User: What is the target, and where is the site?

Advisor: It is a YiaAB two helix domain-containing protein from Lewinellaceae, possibly just one domain of it. The site is a mostly helical surface of aliphatic and small polar side chains, with charged residues toward either end.

User: The target sequence is: MSANDKEMQYKSWLLKAPLGLVLTGFGASLIGAATVRKQSGAPTLHWVSFGTLALTVFNSGLSVLADAAKHRAHYERLRDAE

The starting design, a 66-residue minibinder with two helices at the interface, is: SPEEEGEALIDKIVNIKAKIETKLLKLILGEDDEDYIKKNVAISAKQDKAFLKYLLKEDLEAKKAQ

The two are predicted to dock like this:
């Protein structure tokens, strides 16, 4: 493994971790908003559509964050092997 | 029935979002992670359908009680 591979893993983590956290946090807020709309009597089509959007943002955020953690682990293994 | 119609709606919407989510994650994570992306999206779609159908049943029961 070269120094370029170590740097690539670090840069991937540095970019994806904040993105994943922001998407997850925003998605959690949107799930809350969808729940309020449902409890306020919104039509089924509206709260289901908005809720599905909220779940998509949240789930995508989790996927990106998990991928970032994989890159951090690879970086640490490469760093520690030097 | 209203429950059956709502469940069909949920299936359709979640299936559409799953296709969109797959394309979006391929763009963000790269196509080398295709297996990871497909597995995560499939699990999330099953969970979303179950969760939304539960909320649908609760919503319909609450509306009948009014």
């Amino acid at each position: 493994m070269s120094a370029n591979d170590k740097e690539m893993q670090y840069k991937s983590w540095l970019l994806k971790a904040p993105l994943g956290l922001v998407l997850t946090g925003f998605g959690a807020s949107l799930i809350g908003a969808a729940t309020v709309r449902k409890q306020s009597g919104a039509p089924t089509l509206h709260w289901v559509s908005f809720g599905t959007l909220a779940l998509t943002v949240f789930n995508s955020g989790l996927s990106v964050l998990a991928d970032a953690a994989k890159h951090r682990a690879h970086y640490e293994r490469l760093r520690d092997a030097e | 029935s209203p429950e059956e119609e709502g469940e069909a709606l949920i299936d359709k919407i979640v299936n559409i979002k799953a296709k969109i989510e797959t394309k979006l994650l391929k763009l963000i994570l790269g196509e080398d992670d295709e297996d990871y992306i497909k597995k995560n999206v499939a699990i999330s779609a099953k969970q979303d359908k179950a969760f939304l159908k539960y909320l649908l049943k609760e919503d319909l029961e609450a509306k009948k009680a009014q």

How are its variants judged?

Advisor: Each step compares one binder replacement with the parent, the best design so far. All structures and outcomes are computed, with effects scored from a predicted interface and none confirmed by experiment.

User: What does L to S at position 52, in helix 2, do?

Advisor: It ranks far worse. The parent's L52 rests against target L55, whereas the serine variant cannot be placed confidently on the target. A small polar group probably cannot supply leucine's hydrophobic packing.

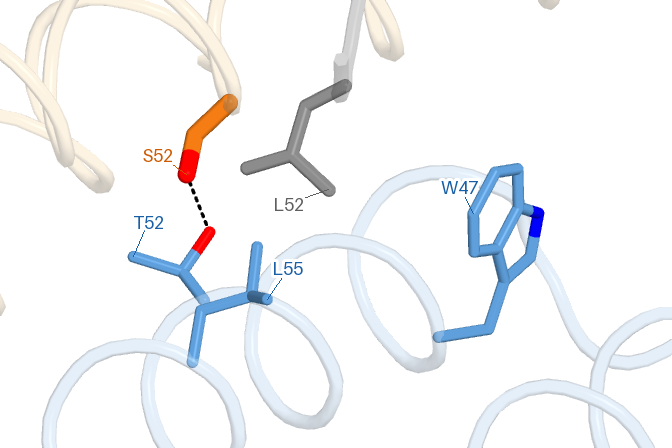
L to S at position 52, with the old side chain gray, the new one orange, and target W47, T52 and L55 blue. Here and below, any dashes link polar atoms that lie close in one sampled model; the discussion ignores those that don't recur across predictions.

User: And S to H at position 44, on the same helix?

Advisor: This is superior by the score and becomes the parent. Both side chains touch target N59, and the larger histidine ring may cover it more fully. Binder E21 meanwhile loses its packing against target T56.

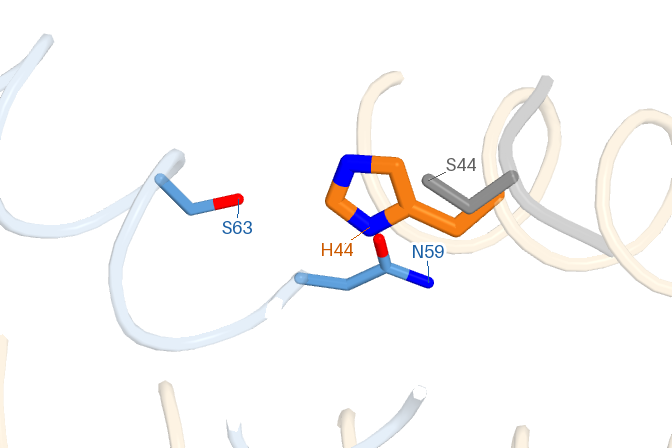
S to H at position 44, with target N59 and S63.

User: What about L to G at position 52?

Advisor: It is far inferior by the score. As with serine, no reliable arrangement emerges. Glycine has no side chain to meet target L55 and tends to loosen helices, so both results suggest a need for nonpolar bulk here.

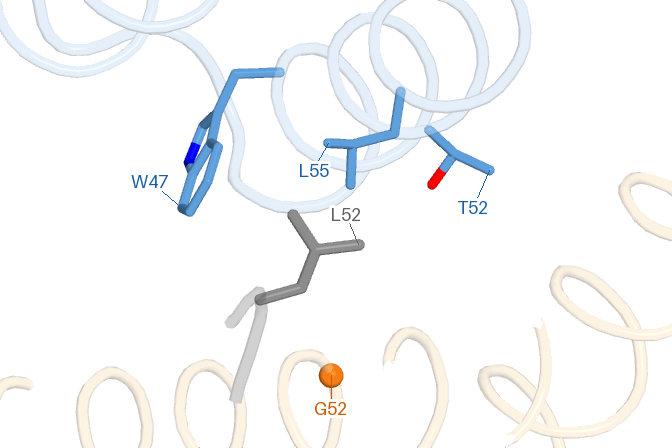
L to G at position 52, with target W47, T52 and L55.

User: How does D to K at position 33, in the loop, fare?

Advisor: It ranks better and is carried forward. Aspartate puts a negative charge beside target D67, while lysine forms a salt bridge with it and a hydrogen bond to target H71. Binder Y36 also settles against target S63. These gains apparently outweigh lysine's closeness to the positive target residues K16 and K70.

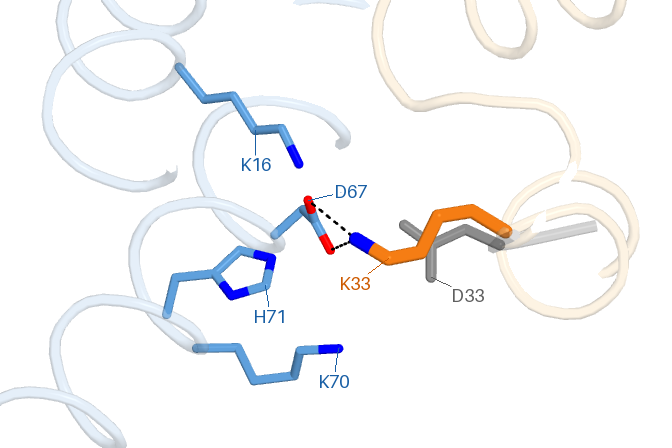
D to K at position 33, with target K16, D67, K70 and H71.

User: What happens with L to F at position 56, in helix 2?

Advisor: The variant ranks far worse. Leucine only grazes target T44 and W47, and with phenylalanine the binder's placement becomes uncertain. The rigid ring may not fit, but those light contacts do not establish a cause.

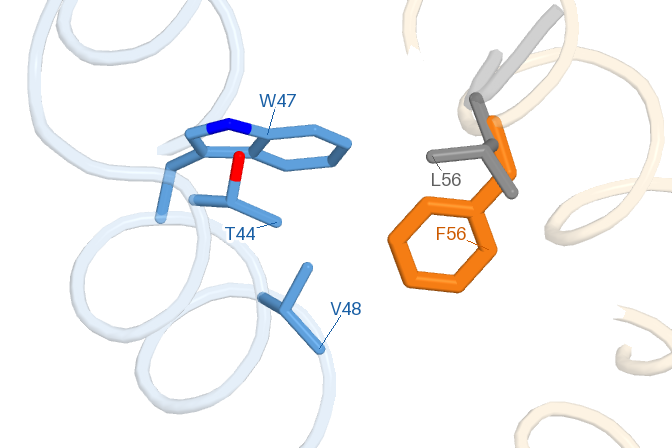
L to F at position 56, with target T44, W47 and V48.

User: And next door, L to E at binder position 55?

Advisor: It is superior by the score, so E55 joins the parent. Leucine lies against target K38 and W47. Glutamate keeps the W47 contact and engages K38 through a salt bridge and a backbone hydrogen bond, while binder I13 gains contact with target V48. Glutamate plausibly suits both neighbours, offering carbon atoms to the ring and charge to the lysine.

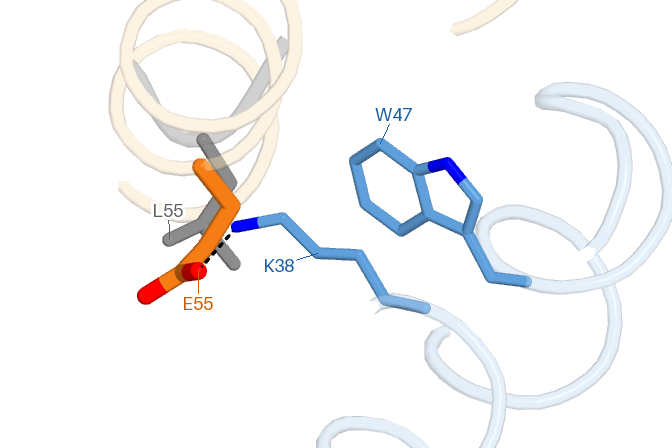
L to E at position 55, with target K38 and W47.

User: What comes of N to L at position 40, in helix 2?

Advisor: That replacement ranks far worse. Asparagine hydrogen-bonds to target S63, which leucine can only touch. Binder I13, I28 and L29 also lose contact with target V48, V64 and K16, respectively, suggesting that the bond helps align the wider interface.

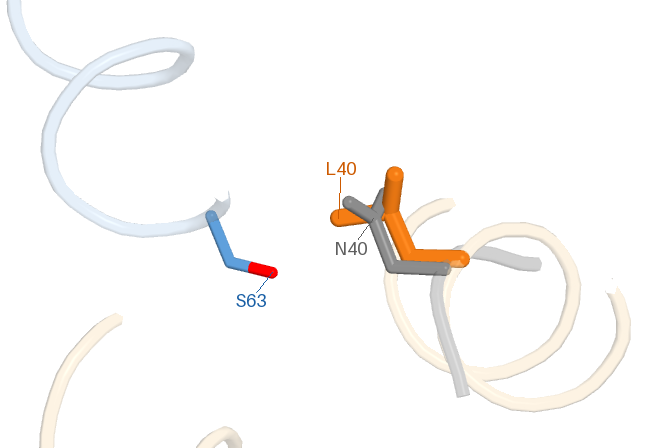
N to L at position 40, with target S63.

User: How about D to W at position 59, late in helix 2?

Advisor: By the score, it is far inferior. Both residues contact target K38 and W47, so the contacts alone do not explain the drop. Added bulk or the loss of negative charge near K38 may contribute.

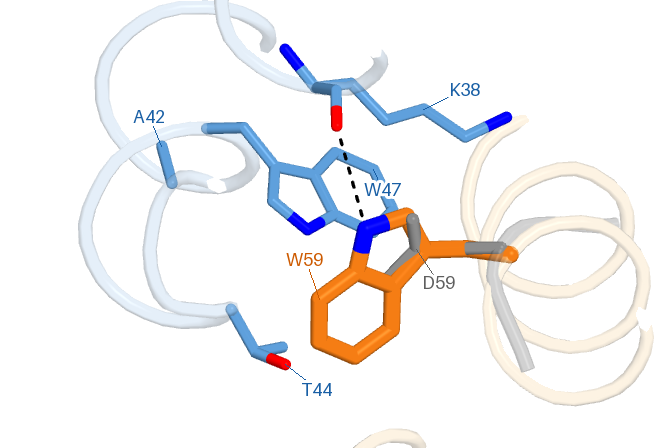
D to W at position 59, with target K38, A42, T44 and W47.

User: What does E to Y at position 21, in helix 1, do?

Advisor: It ranks far worse. Glutamate just brushes target T56, N59 and S60. Tyrosine presses against them, hydrogen-bonding to target S63 and the backbone of N59 and S60, but binder I28 loses target V64. The ring may gain its local contacts at the expense of the overall fit.

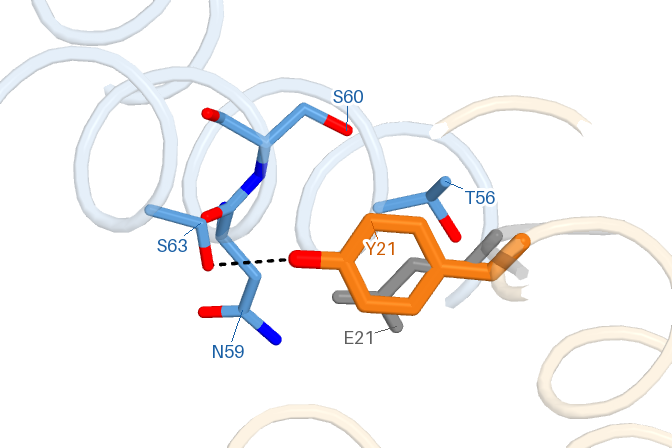
E to Y at position 21, with target T56, N59, S60 and S63.

User: And I to S at position 13, on that helix?

Advisor: The ranking is about level, and the parent stays. Isoleucine sits against target V48 and T52, which serine scarcely reaches. Binder L9 picks up V48, perhaps compensating, while binder F51 loses target L55.

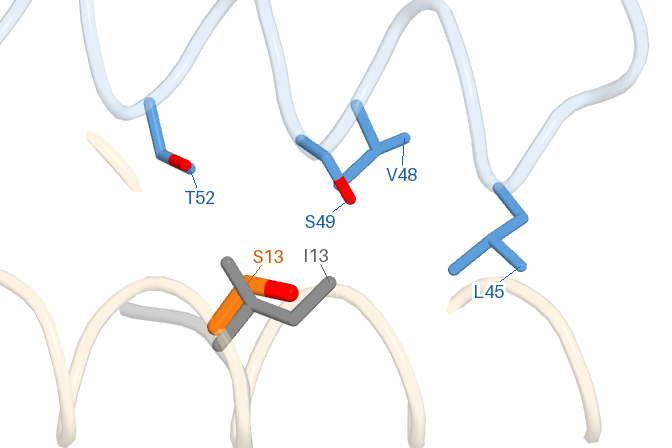
I to S at position 13, with target L45, V48, S49 and T52.

User: How does D to E at position 59 compare?

Advisor: It is inferior by the score. Aspartate touches target K38 and W47. Glutamate stays against W47 and hydrogen-bonds to it and target T44, but leaves K38, and binder L56 loses W47. Since the charge is unchanged, the extra length is the likely problem.

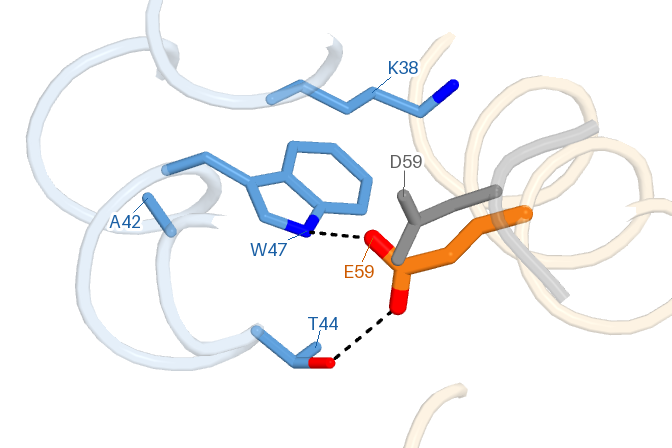
D to E at position 59, with target K38, A42, T44 and W47.

User: What about K to L at position 17, in helix 1?

Advisor: This step ranks better and gives the new parent. Leucine retains lysine's contacts with target T52 and T56 and adds target L53. A nonpolar side chain probably suits this patch of leucine and threonine methyl groups. Binder I13 also shifts from target V48 to S49, and binder E21 regains target T56.

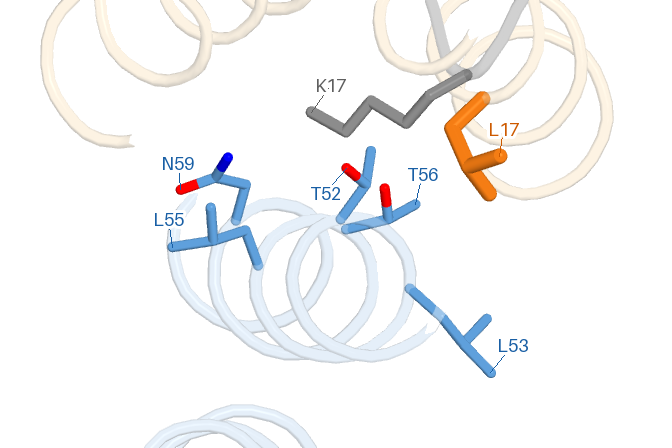
K to L at position 17, with target T52, L53, L55, T56 and N59.

User: What follows from L to P at position 29, late in helix 1?

Advisor: The result is far inferior by the score. Leucine nestles against target K16, V64 and D67, whereas proline makes only a backbone hydrogen bond to K16. Binder I28 loses target L19 and V64 as well, so proline may distort the helix end.

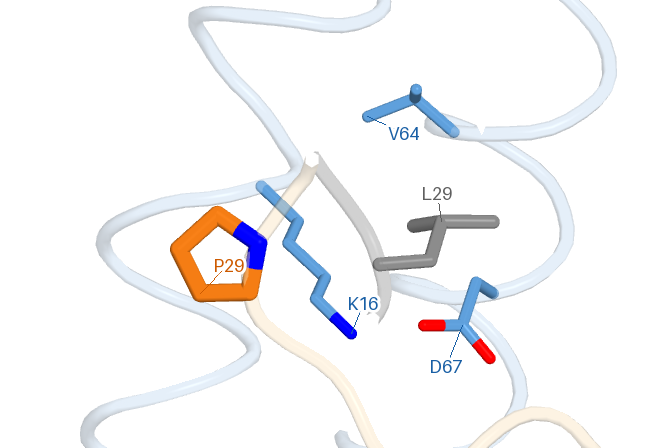
L to P at position 29, with target K16, V64 and D67.

User: And L to K at position 9, early in that helix?

Advisor: It ranks about the same and is not kept. Leucine touches target L45, while lysine finds no lasting partner, suggesting that this peripheral contact contributes little.

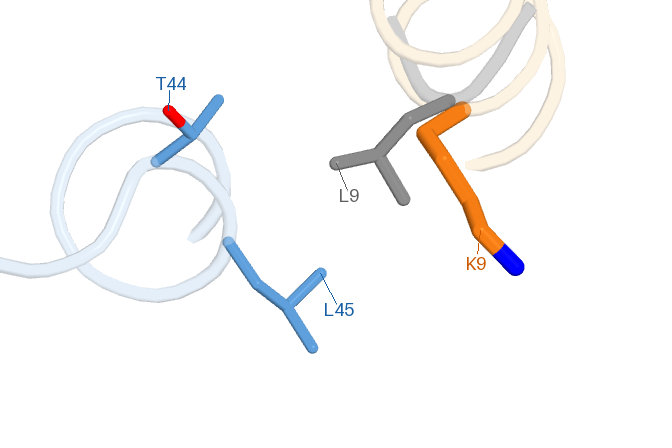
L to K at position 9, with target T44 and L45.

User: How does D to N at position 48, in helix 2, fare?

Advisor: It is comparable by the score, so D48 remains. Both residues lie against target L55 and hydrogen-bond to target N59, so the charge seems dispensable. Elsewhere, binder E21 gains a hydrogen bond to target S60 and binder L52 reaches target T52, while binder E58 loses its salt bridge to target K38.

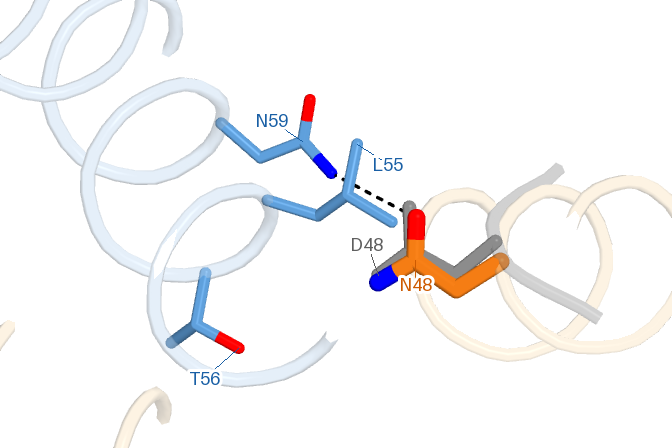
D to N at position 48, with target L55, T56 and N59.

User: What about I to T at position 13?

Advisor: The ranking hardly moves, and I13 stays. Isoleucine meets target S49 and T52, while threonine keeps only T52. As with serine, binder L9 reaches target V48 and may offset the smaller side chain.

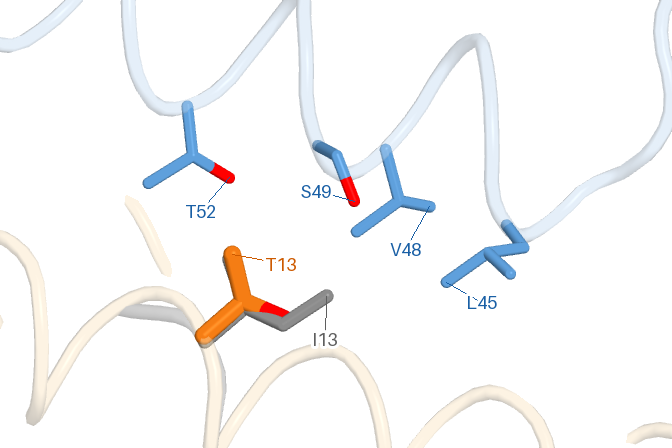
I to T at position 13, with target L45, V48, S49 and T52.

User: And E to F at position 21?

Advisor: It ranks far worse. The parent's glutamate rests on target T56, but phenylalanine yields no dependable model of the complex. Together with tyrosine, this suggests that an aromatic ring fits poorly here.

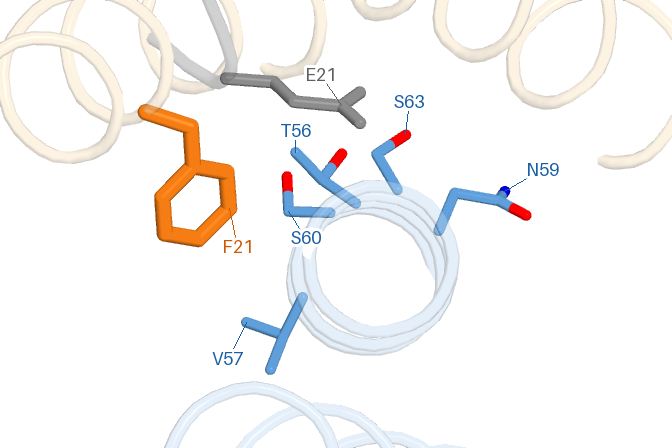
E to F at position 21, with target T56, V57, N59, S60 and S63.

User: Which design is best overall?

Advisor: The one carrying L17, K33, H44 and E55 ranks far better than the start and has a confidently predicted interface. Its sequence is: SPEEEGEALIDKIVNILAKIETKLLKLILGEDKEDYIKKNVAIHAKQDKAFLKYELKEDLEAKKAQ

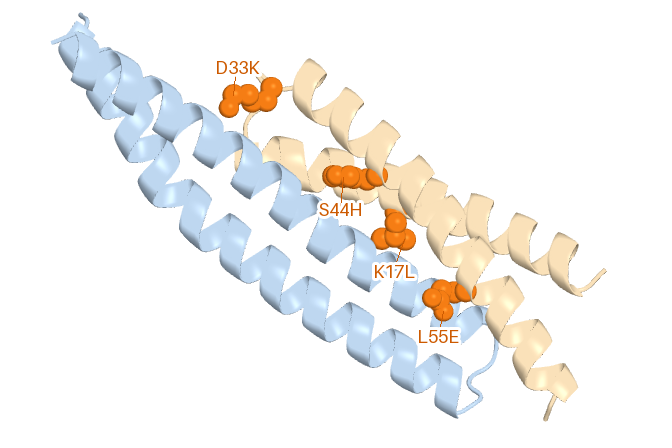
The whole final complex, with the target pale blue, the binder pale orange, and side chains that differ from the start as orange spheres.

User: What does this target want from a binder?

Advisor: The predictions favor leucines on the nonpolar patches: binder L17 by target L53, binder L29 by target V64, and binder L52 by target L55. Along the polar stretch, they favor a hydrogen-bonding asparagine at binder position 40 for target S63, with histidine at 44 and aspartate or asparagine at 48 facing target N59. At the ends they favor complementary charges, pairing binder K33 with target D67 and binder E55 with target K38.

Binder positions 9 and 13 tolerate the polar replacements tried. The predictions argue against serine or glycine at 52, proline at 29, leucine at 40, aromatic rings at 21, 56 or 59, and lengthening binder D59 to glutamate.